# Side-chain replacements in a nanobody against a DUF124 protein

The target, a DUF124 domain-containing protein from Reyranella sp. (possibly a single domain of it): MQYLGALRGEGTLVGSDGQSFGHVDYDIDGFVSHTKEVVGSGELQMPPEALDLAFGRTDLVLQTEGGLSLALRFSGKRLANGSGAAHVDITAGLPPRQKWRRR

The starting nanobody: QVQLVESGGGLVQPGGSLRLSCVASGFTPSSYKGNWFRQAPGKEREFVAGVTQSGDHTYYADSVKGRFTVSRDDAKNTVYLQMNSLKPEDTGVYYCKRSLIRLRLELWGQGTQVTVSS

The site lies mostly on strands of the target, where the acidic E10, D25, D27, D29 and E43 appear alongside R8, Y3, F31 and H87. A target loop contributes S75, G76, K77 and L79. Numbering runs sequentially along each chain, with no antibody scheme, and residues belong to the nanobody unless assigned to the target.

At the start, K33 and N35 of CDR1 bond to target D29, and framework F37 and F47 rest on target Y3 and F31. CDR2 lies against target H87 and L79, while CDR3 extends from target Q45 to R8.

All structures and binding outcomes here are computed, and none has been measured. Each variant is built on and compared with the template, the best design up to that point.

## Y32R/H57L

Y32R/H57L leaves predicted binding essentially unchanged. In CDR1, Y32 only grazes target E43, and arginine finds no steady partner. In CDR2, H57 rests against target H87, whereas leucine just brushes it and target S75. Neither original side chain appears critical at this stage, and the template stays.

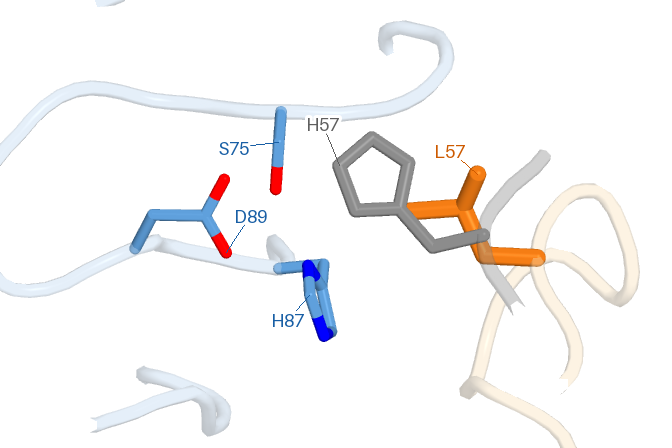
H57L with target S75, H87 and D89, showing the old side chain in gray, the new one in orange and target residues in blue. Dashes in these pictures mark polar contacts in a single prediction; only those that persist from model to model count as bonds in the text.

## S54D/S99P

The S54D/S99P variant ranks better. In CDR2, S54 touches target L79, while aspartate lies against target K77 and hydrogen-bonds to its backbone. In CDR3, proline exchanges the serine's hydrogen bond to target D27 for close packing. A firmer hold on the target loop and a stiffer CDR3 could both help, but this variant cannot separate them. Both replacements enter the template.

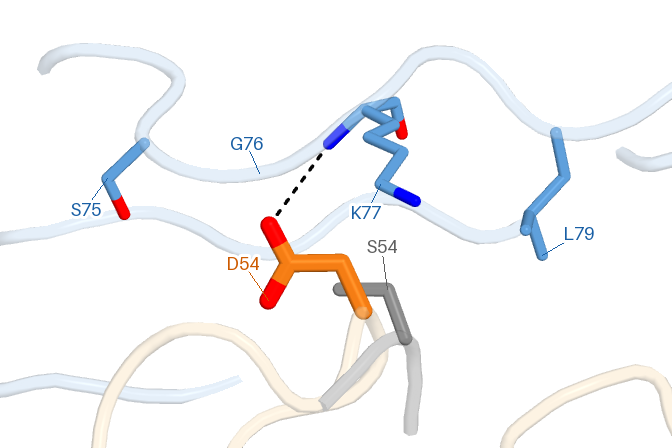
S54D beside target S75, G76, K77 and L79.

## N35Q/I101K/R102Q

With N35Q/I101K/R102Q, predicted binding is reduced. Q35 preserves the hydrogen bond to target D29, but CDR3 loses much of its hold. I101 had spanned target D25 to D27 and E43 to Q45, and R102 had touched target Q45; neither replacement makes a steady contact. The pose shifts, and R104 loses its salt bridge to target D25. These losses probably explain the result, and the variant is dropped.

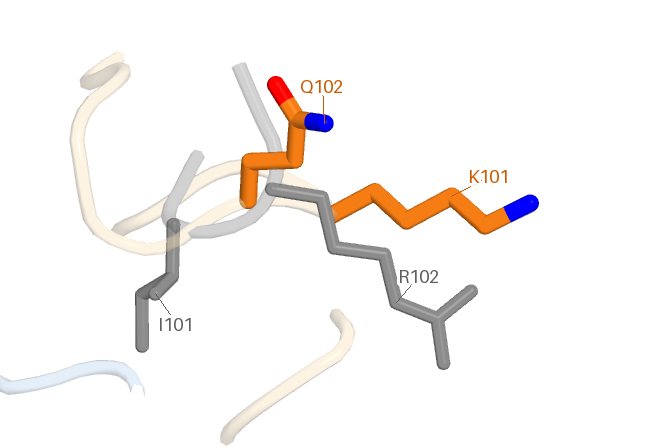
I101K and R102Q, with the old binder laid onto the new pose and no target residue near enough to draw.

## E106D

Shortening a CDR3 side chain with E106D brings a predicted gain. Both acids form a salt bridge with target R8, although aspartate gives up some packing and sits near the like charge of target D27. Elsewhere, Q53 meets target H87 and H57 meets target S75, while K97 loses its hydrogen bond to target Y3. These mixed changes offer no clear explanation. D106 is carried forward.

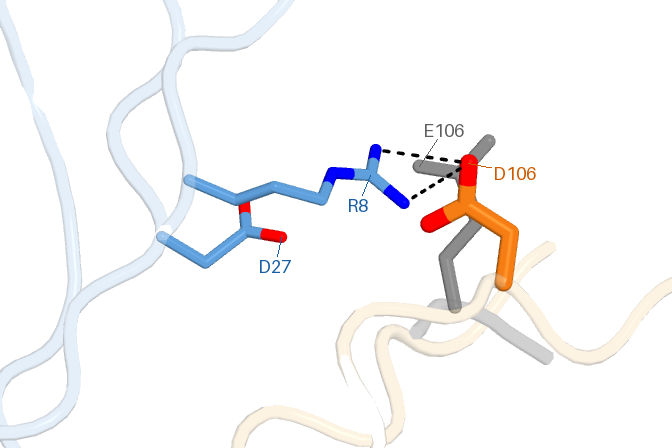
E106D with target R8 and D27.

## D54S

Restoring serine with D54S gives a variant that ranks lower. The hydrogen bond to the backbone of target K77 disappears, leaving only faint contact with target G76 and L79. This isolates one of the earlier paired replacements and shows that aspartate contributes, probably by anchoring CDR2 to the target loop. D54 stays.

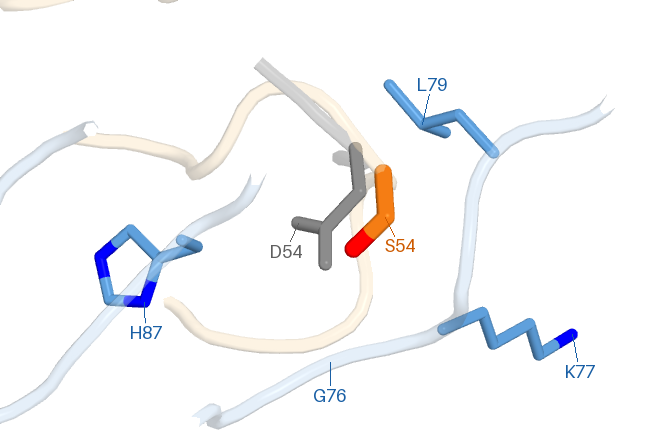
D54S among target G76, K77, L79 and H87.

## Q53L/D56E/L105I

Q53L/D56E/L105I is expected to be a much stronger binder. In CDR2, leucine gives up the glutamine's hydrogen bond to the backbone of target A86 and nestles among target E43, L79, A86 and H87. The longer E56 lies along target G76 and K77, whereas D56 scarcely reached K77. Position 105 in CDR3 only skims target R8 with either side chain.

K33 also gains a salt bridge and a hydrogen bond to target D27. Fuller CDR2 packing is a plausible cause of the improvement, though no single replacement can be credited. All three join the template.

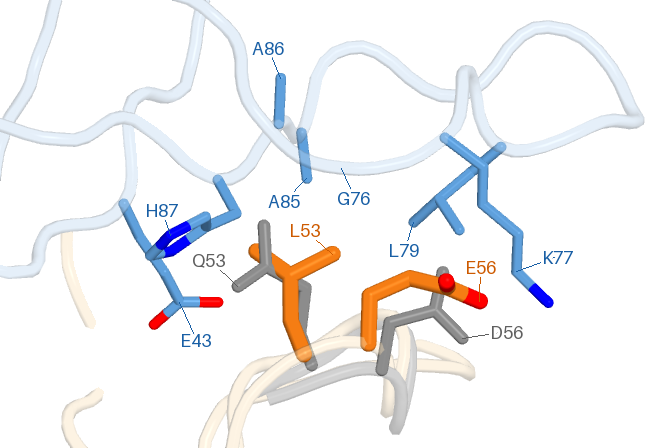
Q53L and D56E with target E43, G76, K77, L79, A86 and H87.

## T52N/H57T

A large predicted loss follows T52N/H57T in CDR2. N52 keeps the threonine's contact with target H87 and adds hydrogen bonds to it and to target S41. However, H57 in this template hydrogen-bonds to target S75, and T57 has no steady partner. K33 also lets go of target D27. The new bonds evidently fail to compensate, and the pair is rejected.

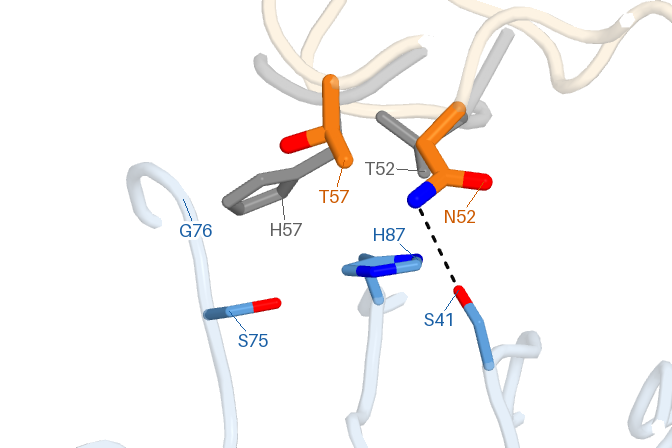
T52N and H57T near target S41, S75, G76 and H87.

## T52S

T52S ranks level with the template. Serine rests against target H87 as threonine does, which suggests that the small size they share matters more than threonine's methyl group. T52 is retained.

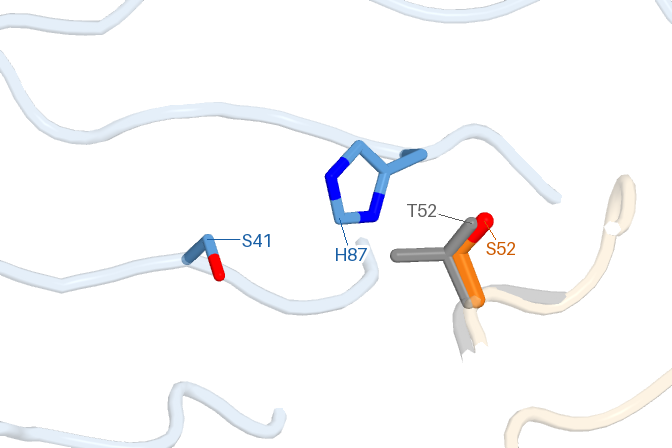
T52S beside target S41 and H87.

## S31V

Predicted binding is about the same with S31V. This CDR1 position sits at the fringe of the interface: serine grazes target E43 and L79, and valine grazes target E43 and A85. A more hydrophobic side chain apparently finds little to bury here, and S31 remains.

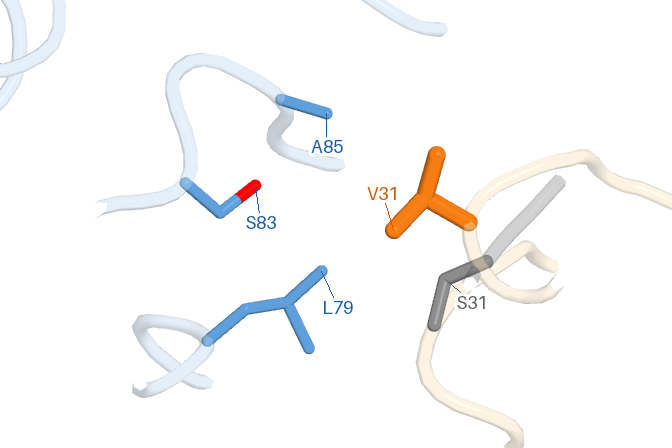
S31V near target L79, S83 and A85.

## I101A

The I101A variant is expected to be a weaker binder. Alanine still touches target D25, Y26 and E43, and its backbone hydrogen-bonds to E43. It no longer reaches target D27, however, and K33 loses its bonds to that residue too. Isoleucine's bulk probably helps seat CDR3 across these strands, so it is kept.

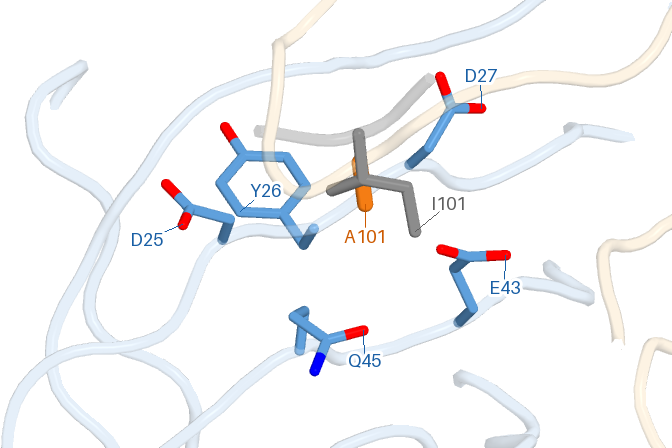
I101A over target D25, Y26, D27, E43 and Q45.

## D106E

Returning to glutamate with D106E ranks worse. The salt bridge to target R8 persists, and K97 bonds to target Y3 and D29. In exchange, K33 releases target D27, and Y60 loses its backbone hydrogen bond with target M1. The shorter acid has now ranked higher in two backgrounds, perhaps because of how it positions the rest of the nanobody. D106 stays.

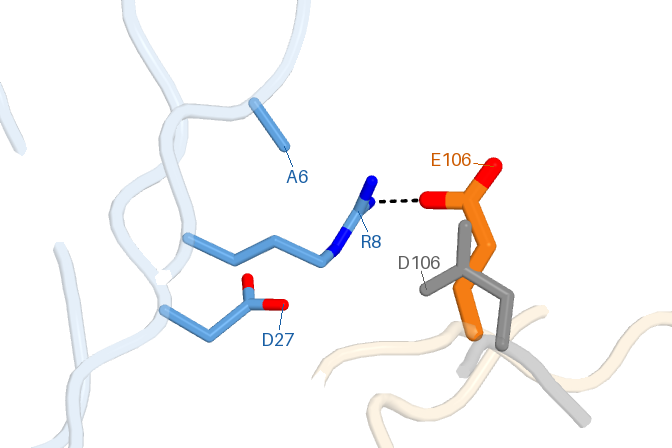
D106E with target A6, R8 and D27.

## T52N/I101F

T52N/I101F ranks far lower. N52 again hydrogen-bonds to target H87, and F101 covers the same target residues as isoleucine, plus Q45. Yet K33 loses hydrogen bonds to target D27 and E43, and D54 loses its bond to target K77. Local additions seem to disturb contacts farther away. Asparagine at 52 is common to two large losses, but is never tested alone. Neither replacement is kept.

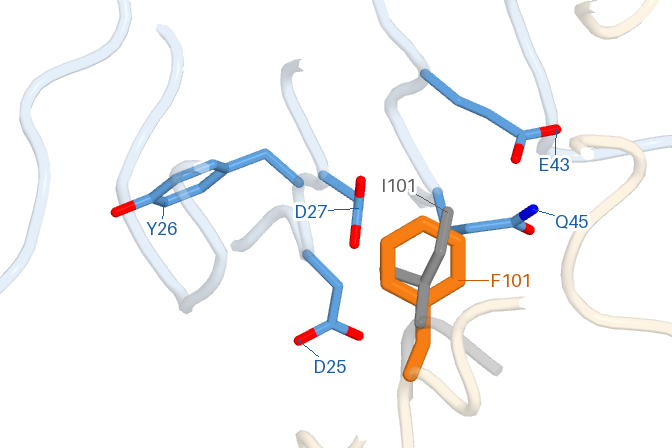
I101F over target D25, Y26, D27, E43 and Q45.

## L53D

L53D sharply reduces predicted binding. Aspartate abandons the leucine's contacts with target L79, A86 and H87 and puts a negative charge beside target E43. Lost packing and charge repulsion probably both contribute. The template keeps L53.

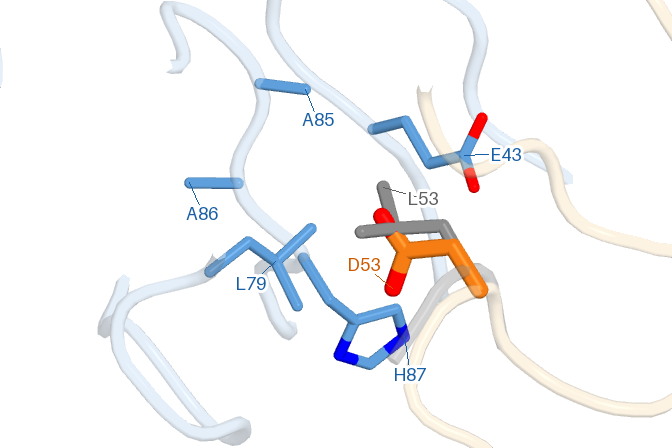
L53D among target E43, L79, A85, A86 and H87.

## Y32H

Y32H makes no appreciable difference to the ranking. Histidine hydrogen-bonds to target E43, which tyrosine merely brushes, but K33 loses its packing against that residue and R102 leaves target Q45. The changes may simply cancel, and Y32 stays.

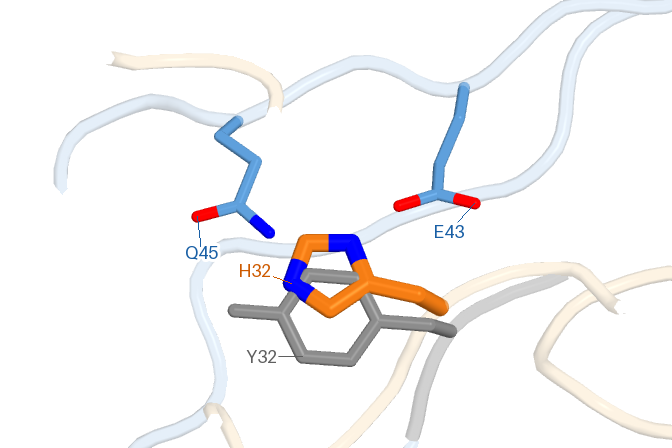
Y32H beside target E43 and Q45.

## P99N

With P99N, the nanobody is expected to bind much more weakly. Asparagine hydrogen-bonds to target D27, as the original serine did, in place of proline's packing. Meanwhile, K33 loses its hydrogen bond to the backbone of target D27, E56 leaves target G76, and Y60 loses its bond with target M1. Proline restricts the backbone and may hold CDR3 in a shape that supports the wider interface. P99 is retained.

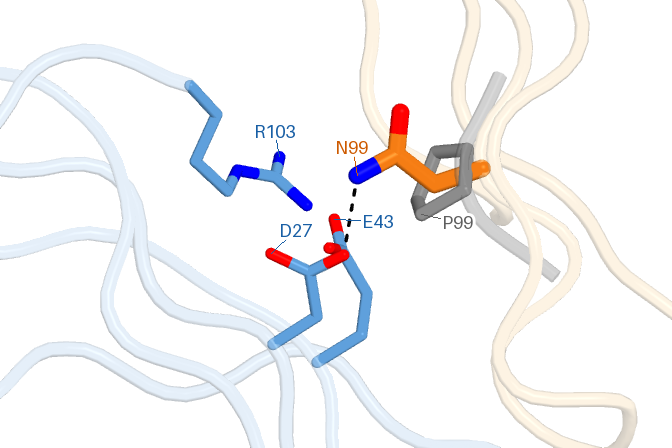
P99N with target D27, E43 and R103.

## T52Q/D54Q/I101R

The T52Q/D54Q/I101R variant ranks worse. Q52 stays against target H87 and hydrogen-bonds to target D29, while Q54 preserves the bond to the backbone of target K77. R101 forms a salt bridge with target E43 but has a narrower footprint than isoleucine. K33 again loses its hydrogen bond to target D27. The cost cannot be assigned to one replacement, and the template is unchanged.

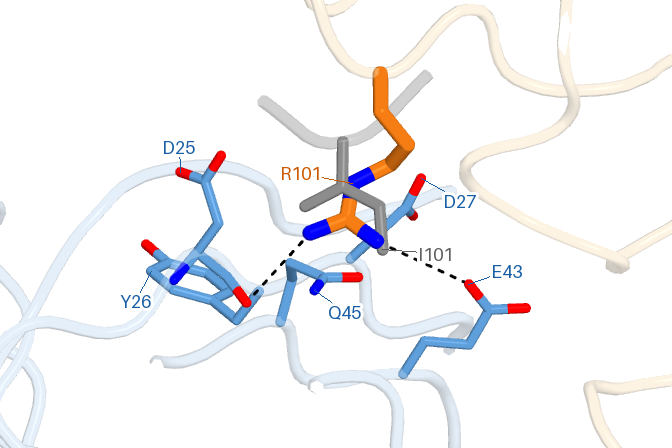
I101R over target D25, Y26, D27, E43 and Q45.

## D54S/P99S/R102V

D54S/P99S/R102V ranks far worse. The replaced side chains had engaged target K77, D27 and Q45, respectively. The variant cannot be placed reliably on the target, so its contacts cannot be interpreted. The loss agrees with the single replacements at 54 and 99, but leaves the role of valine unresolved. The variant is discarded.

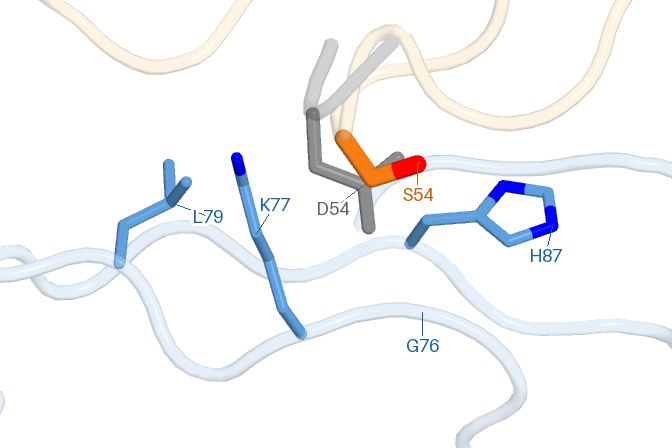
D54S with target G76, K77, L79 and H87, the variant laid onto the template's pose.

## L53S

L53S produces a large predicted loss. Serine hydrogen-bonds to target E43 but gives up the packing against target L79, A86 and H87. Since an uncharged residue also fares badly here, repulsion alone is unlikely to explain L53D, and the position appears to need nonpolar bulk. L53 stays.

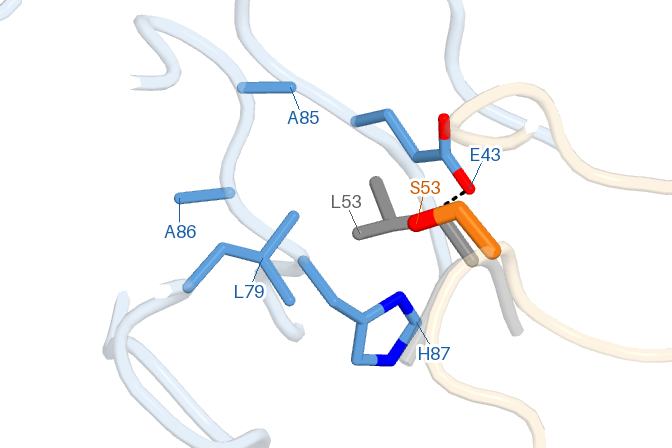
L53S among target E43, L79, A85, A86 and H87.

## The resulting design

The best design overall carries Q53L/S54D/D56E/S99P/L105I/E106D. It ranks far better than the starting nanobody, and its interface is predicted with confidence.

Its sequence: QVQLVESGGGLVQPGGSLRLSCVASGFTPSSYKGNWFRQAPGKEREFVAGVTLDGEHTYYADSVKGRFTVSRDDAKNTVYLQMNSLKPEDTGVYYCKRPLIRLRIDLWGQGTQVTVSS

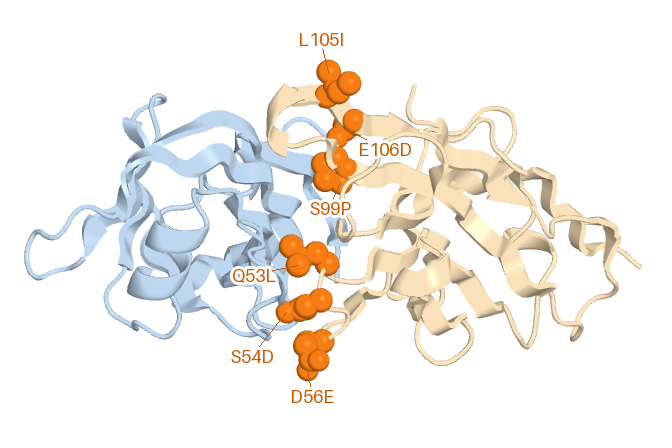
The whole final complex, with the target in pale blue, the nanobody in pale orange and side chains that differ from the start as orange spheres.

## What this target wants from a binder

In CDR2, the predictions favor a bulky nonpolar side chain at 53, with leucine filling the space among target E43, L79, A86 and H87. Aspartate at 54 holds the backbone of target K77. E56 and H57 also engage that loop, though their individual contributions are untested. A small threonine or serine suits position 52.

In CDR3, they favor proline at 99 against target D27, isoleucine at 101 across the strands, and aspartate over glutamate at 106 opposite target R8. The modelled interface also relies on residues never replaced: K33 pairs with target D27 and D29, R104 pairs with target E10 and D25, and F37 and F47 cover target Y3 and F31. Positions 31 and 32 tolerate the changes tried.

The predictions disfavor small polar or acidic residues at 53, serine at 54, asparagine at 99 and alanine at 101. Larger amides at 52 and basic residues at 101 are also suspect, although they appear only in combinations. Despite the site's many acidic groups, an added charge or hydrogen bond is not expected to help when it costs close packing or disturbs existing contacts.